The binder covered a surface of the toxin ParE1 from Devosia that combined a short strand, the loop leading into it, and neighbouring helices. The strand offered backbone groups for hydrogen bonding, while the helices displayed both aromatic and charged side chains. The binder was a nanobody, numbered here sequentially along its chain rather than by an antibody scheme.

Target sequence: MRFSLNYKAVMPMRAIDLKPLAREDWRGIWDHGIENWSATTAKSYYNRIANRLEDLAVGKLIGLPAYNYPGVLKSLIGSHAIYFRIEPKTLTVLRILHQGMDVGKNL

Starting nanobody: QVQLVESGGGLVQAGGSLRLSCAASGFTFEPSIKAWYRQAPGKEREWVAAILSRRNELKYADSVKGRFTISRDNAKNTVYLQMNSLKPEDTAVYYCYVFSMSTYWGQGTQVTVSA

Predicted starting complex, target first:
């Protein structure tokens, strides 16, 4: 009988594919941060989103189902929600929306 | 416009070494994820190694751990893959990948490892 390890194996890193609307969402977050916060704070918030995407891509975190959107997951970070799909080799980012936004109008 | 150009591929005997380079031209944001992928004939592209933006954490696929080292030179905007103890199974086209608010792929460089 082969022993199985009781901890998660190192997962292959998924390539992150940022769809055009998600890229524009993130650009807008960056632009707003530069205009309305310090450069240091804007960069820190950028890093939080980037780090979350890394954790999702390497399998350190899993998303929650996006209610009423089959196959779509979400992950909350700061004041935003990242909406994405997971495939064996790709993490596809659909949107990065402020948590106060109406998902039905923006997905 | 960001472009990624790989170099350093070639033909090498098993047990040999190669160093791949990926030079980025144009503007890239920091922090970024930098990685290498490879695709062997008739197979899907697979991940090899990455530098994550968080504390520059290094990650390797199990098949290359201990043999390959990913590194970077931010002043030259360049990512490297040092490949040691090469095996015929490492034969593939190697692609550079950068993620920084957008996804960038290089055109690839061929690595061929002969028995």
């Amino acid at each position: 009988m082969r022993f199985s390890l009781n901890y998660k194996a190192v997962m292959p890193m998924r390539a992150i594919d940022l769809k055009p609307l998600a890229r524009e969402d993130w650009r807008g977050i960056w632009d707003h941060g530069i205009e309305n916060w310090s450069a240091t704070t804007a960069k820190s918030y950028y890093n939080r989103i980037a780090n979350r995407l890394e954790d999702l891509a390497v399998g350190k975190l899993i998303g929650l189902p996006a209610y009423n959107y089959p196959g779509v997951l979400k992950s909350l970070i700061g004041s935003h929600a990242i909406y994405f799909r997971i495939e064996p080799k790709t993490l596809t980012v659909l949107r990065i929306l402020h948590q106060g936004m109406d998902v039905g109008k923006n997905l | 416009q960001v472009q990624l150009v790989e170099s350093g591929g070639g033909l090498v005997q098993a047990g040999g070494s190669l160093r791949l380079s990926c030079a980025a031209s144009g503007f890239t944001f920091e922090p970024s994820i930098k990685a290498w992928y490879r695709q062997a004939p008739g197979k899907e592209r697979e991940w090899v190694a990455a530098i994550l933006s968080r504390r520059n954490e290094l990650k390797y696929a199990d098949s290359v751990k201990g043999r390959f080292t990913i590194s970077r030179d931010n002043a030259k905007n360049t990512v490297y893959l040092q490949m040691n103890s090469l095996k015929p199974e490492d034969t593939a086209v190697y692609y550079c990948y950068v993620f920084s608010m957008s996804t960038y792929w290089g055109q690839g460089t061929q690595v061929t490892v002969s028995a």

All structures and changes in binding described here were computed, and none was measured. Each variant carried one mutation in the nanobody and was compared with the working design, the best one up to that point.

## Position 53 in CDR2

With isoleucine in place of Ser53, the nanobody was predicted to bind much more tightly. Serine had hydrogen-bonded to the target's Glu54, whereas isoleucine made no lasting contact. The benefit probably came from a rearranged loop: despite some lost packing, the binder's Arg54 gained a salt bridge to Glu54, and both it and Arg55 gained hydrogen bonds to the target's Asn51. This variant became the working design.

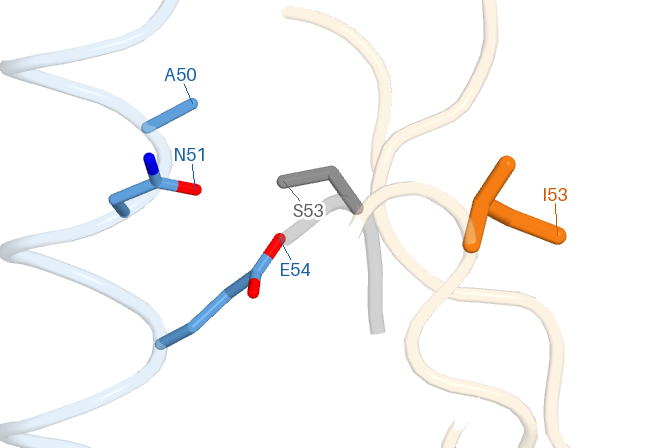
Isoleucine (orange) in place of Ser53 (gray), with the target's Ala50, Asn51 and Glu54 in blue. Throughout, dashed lines are the polar contacts of just the one model drawn; the discussion ignores those that don't recur across predictions.

## Position 32 in CDR1

Threonine in place of Ser32 weakened predicted binding. Serine had only grazed the target's Ala50 and Glu54, and threonine grazed just Ala50. Its added methyl group may have disturbed other contacts, since the binder's Arg55 lost its hydrogen bond to the target's Asn51 backbone. Serine stayed.

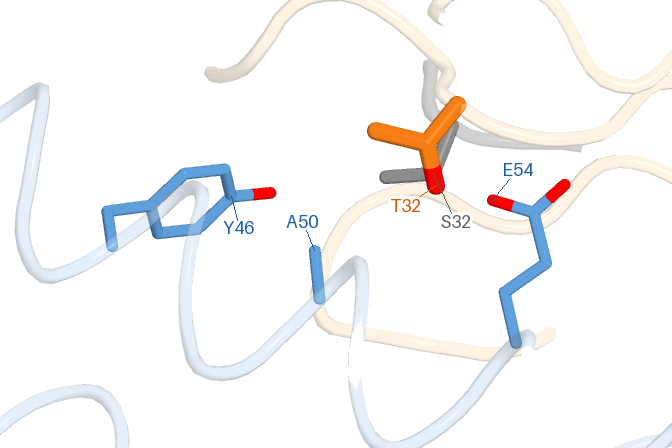
Threonine in place of Ser32, with the target's Tyr46, Ala50 and Glu54.

## Position 103 in CDR3

The variant with serine in place of Thr103 was predicted to bind more tightly. Both residues hydrogen-bonded to the backbone of the target's Ile16, so the contacts did not explain the gain. The mutation joined Ile53 in the working design.

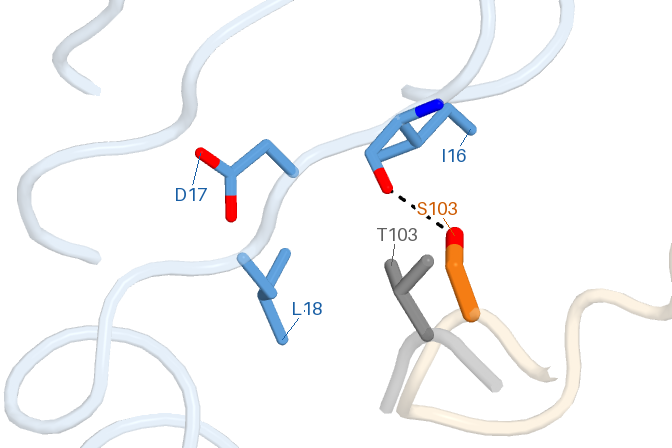
Serine in place of Thr103, with the target's Ile16, Asp17 and Leu18.

## Position 29 in CDR1

Leucine in place of Phe29 gave weaker predicted binding. The phenyl ring had rested against the target's Arg27, Trp30 and Tyr46, and leucine reached only the two aromatics. A broad, flat side chain seemed to cover this helical surface better, and phenylalanine was kept.

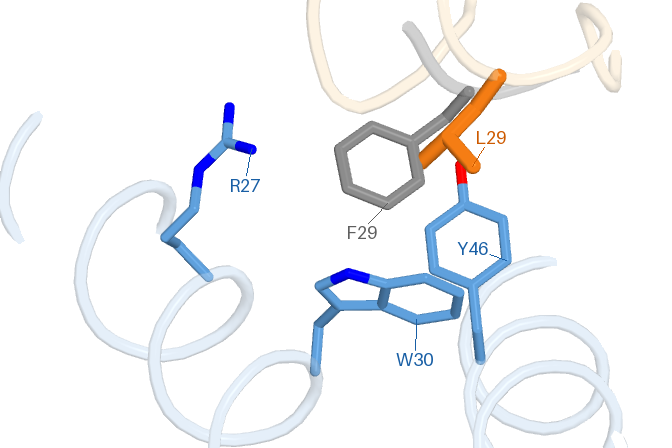
Leucine in place of Phe29, with the target's Arg27, Trp30 and Tyr46.

## Position 52 in CDR2

With valine in place of Leu52, binding was predicted to be much weaker. Leucine had lain against the target's Met13, but the shorter valine met Glu54 instead. The binder's Arg54 and Arg55 also lost their hydrogen bonds to the target's Asn51, and Arg55 its salt bridge to Glu54. New hydrogen bonds elsewhere apparently did not compensate, and leucine remained.

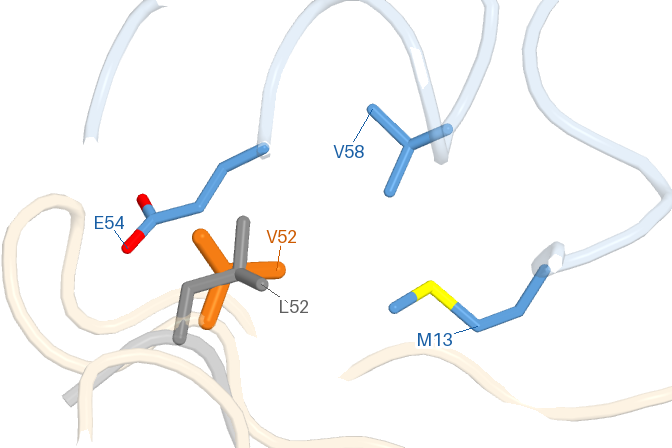
Valine in place of Leu52, with the target's Met13, Glu54 and Val58.

## Position 29 in CDR1

Proline in place of Phe29 was predicted to make the nanobody bind more weakly. Its small ring touched the target's Tyr46 but left Arg27 and Trp30 uncovered. As with leucine, lost packing was the likely cost, and the working design was unchanged.

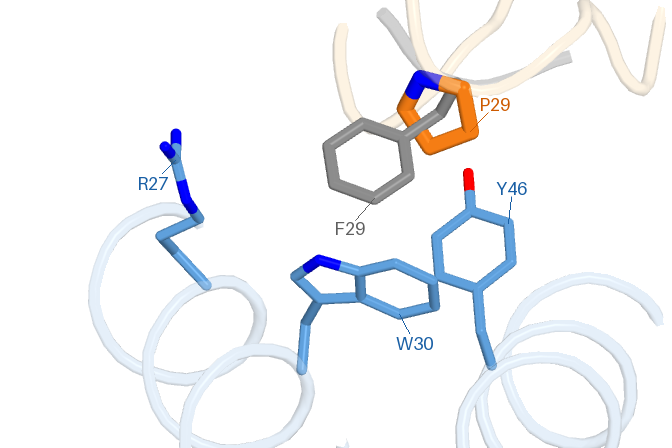
Proline in place of Phe29, with the target's Arg27, Trp30 and Tyr46.

## Position 52 in CDR2

A variant with lysine in place of Leu52 was predicted to bind much more weakly. Lysine lay along the target's Glu54 and Val58 and formed a salt bridge with Asp55, but gave up Met13, as valine had. The binder's CDR3 also lost hydrogen bonds to the target's Tyr46 and Arg23. An exposed ion pair was probably a poor trade for hydrophobic packing, and lysine was dropped.

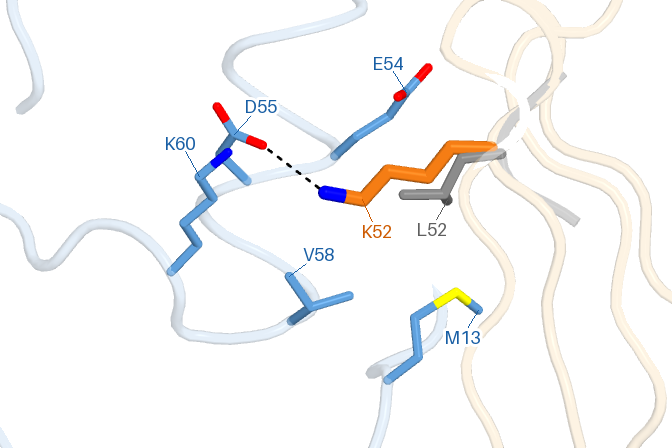
Lysine in place of Leu52, with the target's Met13, Glu54, Asp55, Val58 and Lys60.

## Position 100 in CDR3

Proline in place of Ser100 led to much weaker predicted binding. Serine had merely brushed the target's Tyr46, yet the variant could not be placed reliably on the target, leaving its contacts unknown. Proline restricts the backbone and may have distorted the loop between the binder's Phe99 and Met101, both of which packed against the target. Serine was retained.

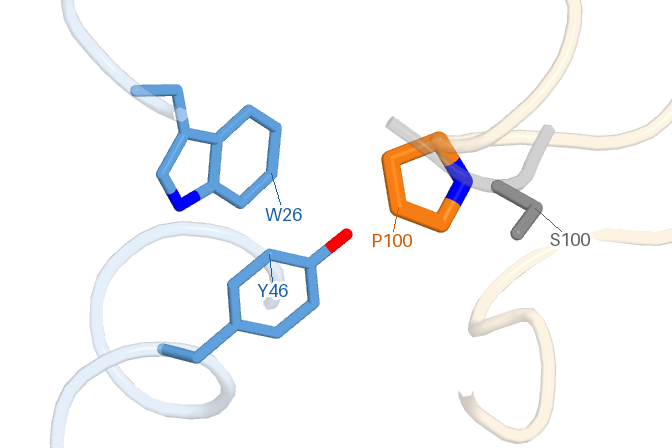
Proline in place of Ser100, with the target's Trp26 and Tyr46.

## Position 97 in CDR3

With methionine in place of Tyr97, the nanobody was predicted to bind far more weakly. Tyrosine had packed against the target's Ala15 and hydrogen-bonded to the Ile16 backbone. Methionine, flexible and lacking a hydroxyl, held no stable contact. The binder's Phe99 and Trp105 also lost some packing, suggesting that tyrosine steadied its surroundings. The mutation was discarded.

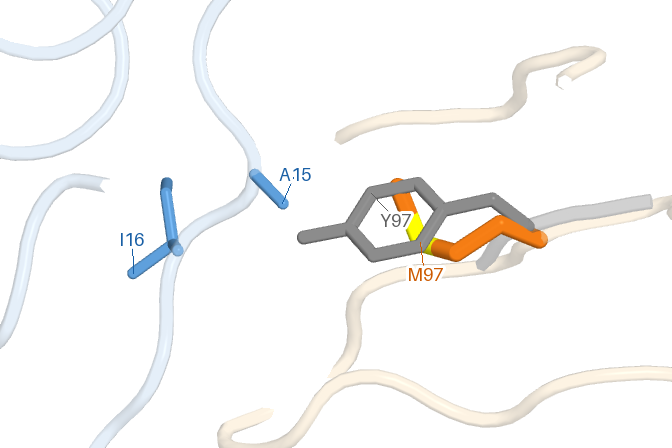
Methionine in place of Tyr97, with the target's Ala15 and Ile16.

## Position 97 in CDR3

Phenylalanine in place of Tyr97 weakened predicted binding, though less than methionine had. Removing only the hydroxyl cost both the hydrogen bond to the target's Ile16 and the packing on Ala15, leaving a glancing contact with Ile16. The hydroxyl may therefore have held the ring against the strand. Tyrosine stayed.

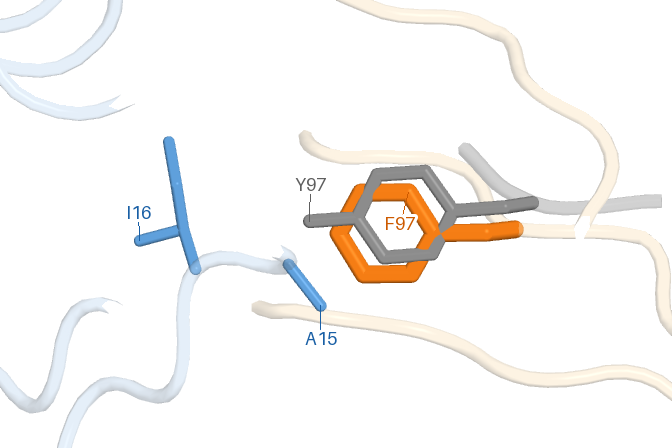
Phenylalanine in place of Tyr97, with the target's Ala15 and Ile16.

## Position 97 in CDR3

For arginine in place of Tyr97, the prediction was much weaker binding. No trustworthy model of the complex emerged, so any explanation was tentative. Arginine can donate hydrogen bonds, but its long, charged chain probably could not reproduce tyrosine's fit against the target's Ala15 and Ile16. It was not carried forward.

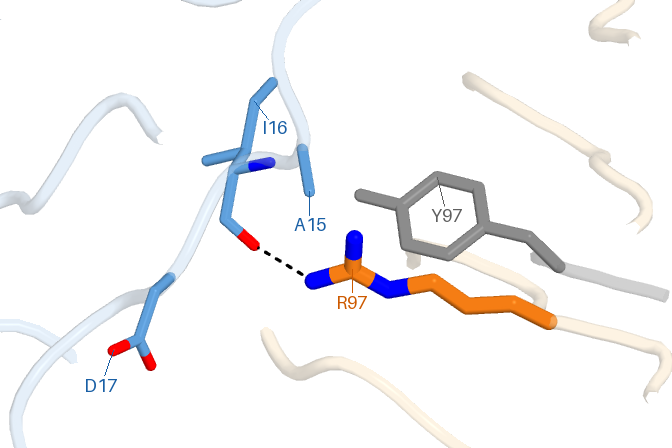
Arginine in place of Tyr97, with the target's Ala15, Ile16 and Asp17.

## Position 102 in CDR3

Valine in place of Ser102 left predicted binding essentially unchanged. Serine's hydrogen bond to the target's Arg23 gave way to packing against the same residue. Either kind of contact seemed acceptable here, and the working design kept serine.

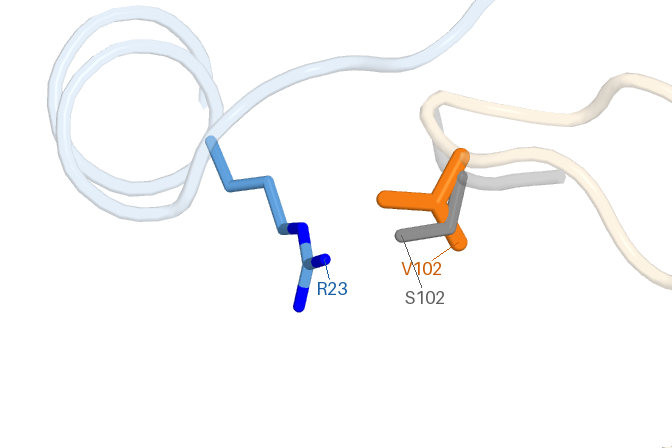
Valine in place of Ser102, with the target's Arg23.

## Position 30 in CDR1

The nanobody with proline in place of Glu30 was predicted to bind more weakly. Glutamate had lightly touched the target's Lys43, and proline just as lightly touched Tyr46. The cost may have been indirect, since the binder's Arg54 lost its salt bridge to the target's Glu54. Glutamate remained.

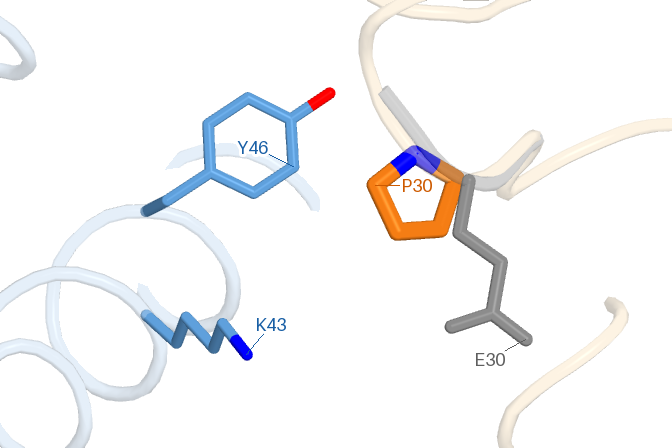
Proline in place of Glu30, with the target's Lys43 and Tyr46.

## Position 101 in CDR3

Arginine in place of Met101 was predicted to weaken binding. It preserved methionine's packing against the target's Trp26, Arg27 and Tyr46, and the backbone hydrogen bond to Tyr46. However, it brought a positive charge close to Arg27, which also lost contact with the binder's Phe29. Repulsion plausibly outweighed the contacts gained elsewhere, and the neutral methionine was kept.

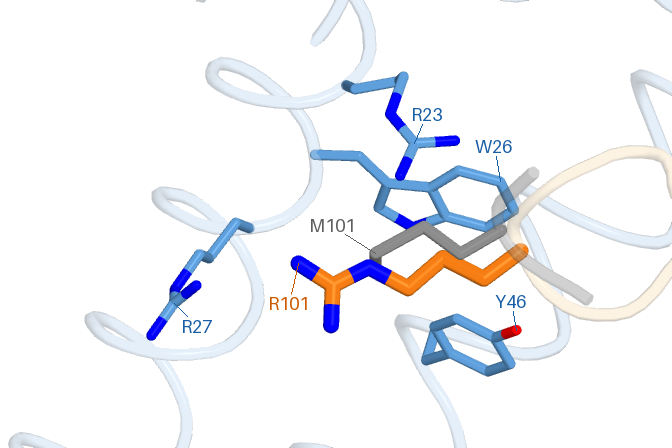
Arginine in place of Met101, with the target's Arg23, Trp26, Arg27 and Tyr46.

## Position 29 in CDR1

With arginine in place of Phe29, predicted binding was weaker. Arginine packed against the target's Trp30 and Tyr46, but Arg27 lost contact with both this position and the binder's Met101. Leucine, proline and arginine had all covered less of this patch than the phenyl ring, a likely shared cause. Phenylalanine stayed.

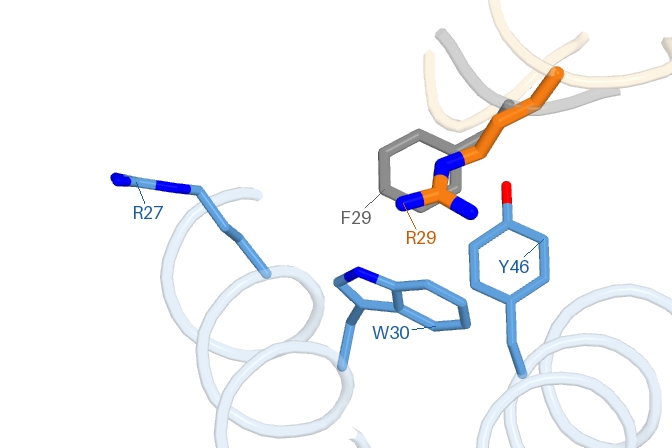
Arginine in place of Phe29, with the target's Arg27, Trp30 and Tyr46.

## Position 52 in CDR2

Phenylalanine in place of Leu52 was predicted to make the nanobody bind more tightly. Unlike valine and lysine, it kept the contact with the target's Met13 while also reaching Glu54 and Val58. The binder's Tyr37 and Tyr97 now packed against Met13 too. This fuller enclosure of the methionine probably outweighed a few losses, including the hydrogen bond from the binder's Ser102 to the target's Arg23. The mutation entered the working design.

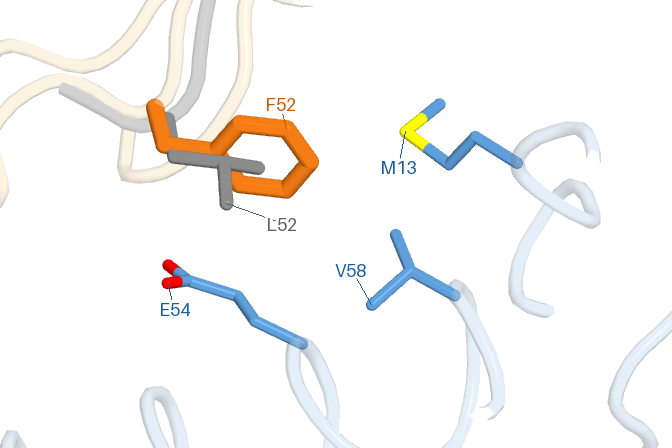
Phenylalanine in place of Leu52, with the target's Met13, Glu54 and Val58.

## Position 97 in CDR3

Phenylalanine in place of Tyr97, now alongside Phe52, was predicted to bind more weakly. The ring still touched the target's Met13 but lost Ala15 and the hydrogen bond to Ile16. Seeing this in two backgrounds strengthened the case for the hydroxyl, and tyrosine was retained.

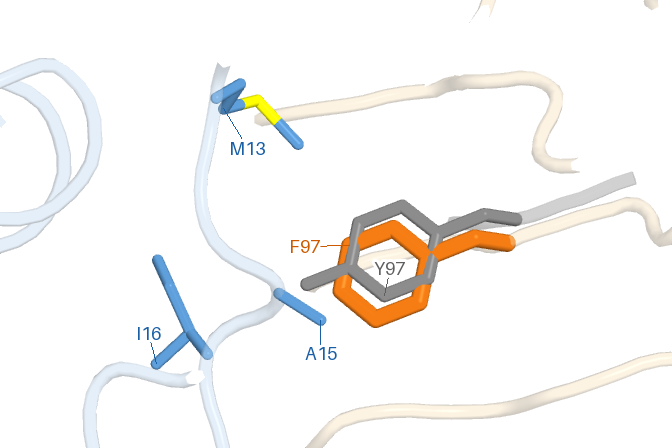
Phenylalanine in place of Tyr97, with the target's Met13, Ala15 and Ile16.

## Position 55 in CDR2

Tyrosine in place of Arg55 gave much weaker predicted binding. Arginine had formed salt bridges with the target's Glu54 and Asp55 and a hydrogen bond to the Asn51 backbone. Tyrosine managed only a hydrogen bond to Asp55. Pairing with the acidic patch apparently mattered more than relieving repulsion from the target's nearby Lys60, and arginine stayed.

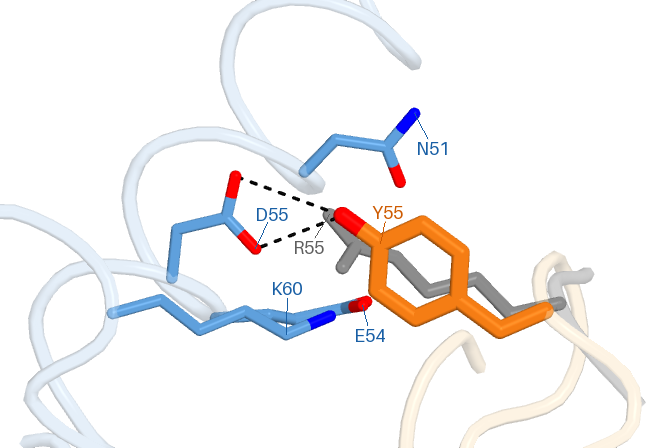
Tyrosine in place of Arg55, with the target's Asn51, Glu54, Asp55 and Lys60.

## What this target wants from a binder

The best design carried phenylalanine in place of Leu52, isoleucine in place of Ser53 and serine in place of Thr103. It was predicted to bind much more tightly than the starting nanobody, with a confidently modelled interface.

Final nanobody: QVQLVESGGGLVQAGGSLRLSCAASGFTFEPSIKAWYRQAPGKEREWVAAIFIRRNELKYADSVKGRFTISRDNAKNTVYLQMNSLKPEDTAVYYCYVFSMSSYWGQGTQVTVSA

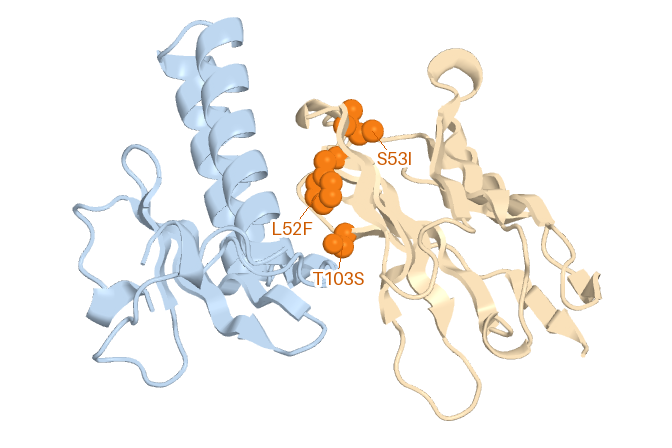
The final complex, with the target in pale blue, the binder in pale orange and the side chains that differ from the start as orange spheres.

Along the target's strand, the predictions favored hydrogen bonds to the Ile16 backbone from tyrosine at binder position 97 and serine at 103. Around the target's Met13 they favored hydrophobic enclosure, with phenylalanine at binder position 52. The binder's Ile33, Tyr37 and Trp47 also lined this site, and Phe99 bridged strand and helices, though none of these was varied.

On the helices, the predictions favored phenylalanine at binder position 29 and neutral methionine at 101 over the target's aromatic patch. Opposite the target's Glu54 and Asp55 they favored arginine at binder position 55, supported by Arg54, with isoleucine at 53 probably helping indirectly. Position 102 accepted serine or valine.

The predictions argued against removing the binder's Tyr97 hydroxyl or Arg55 charge, giving up contact with the target's Met13, or adding positive charge beside its Arg27. They also disfavored threonine at binder position 32 and proline at 29, 30 or 100, even where the original residue had hardly touched the target.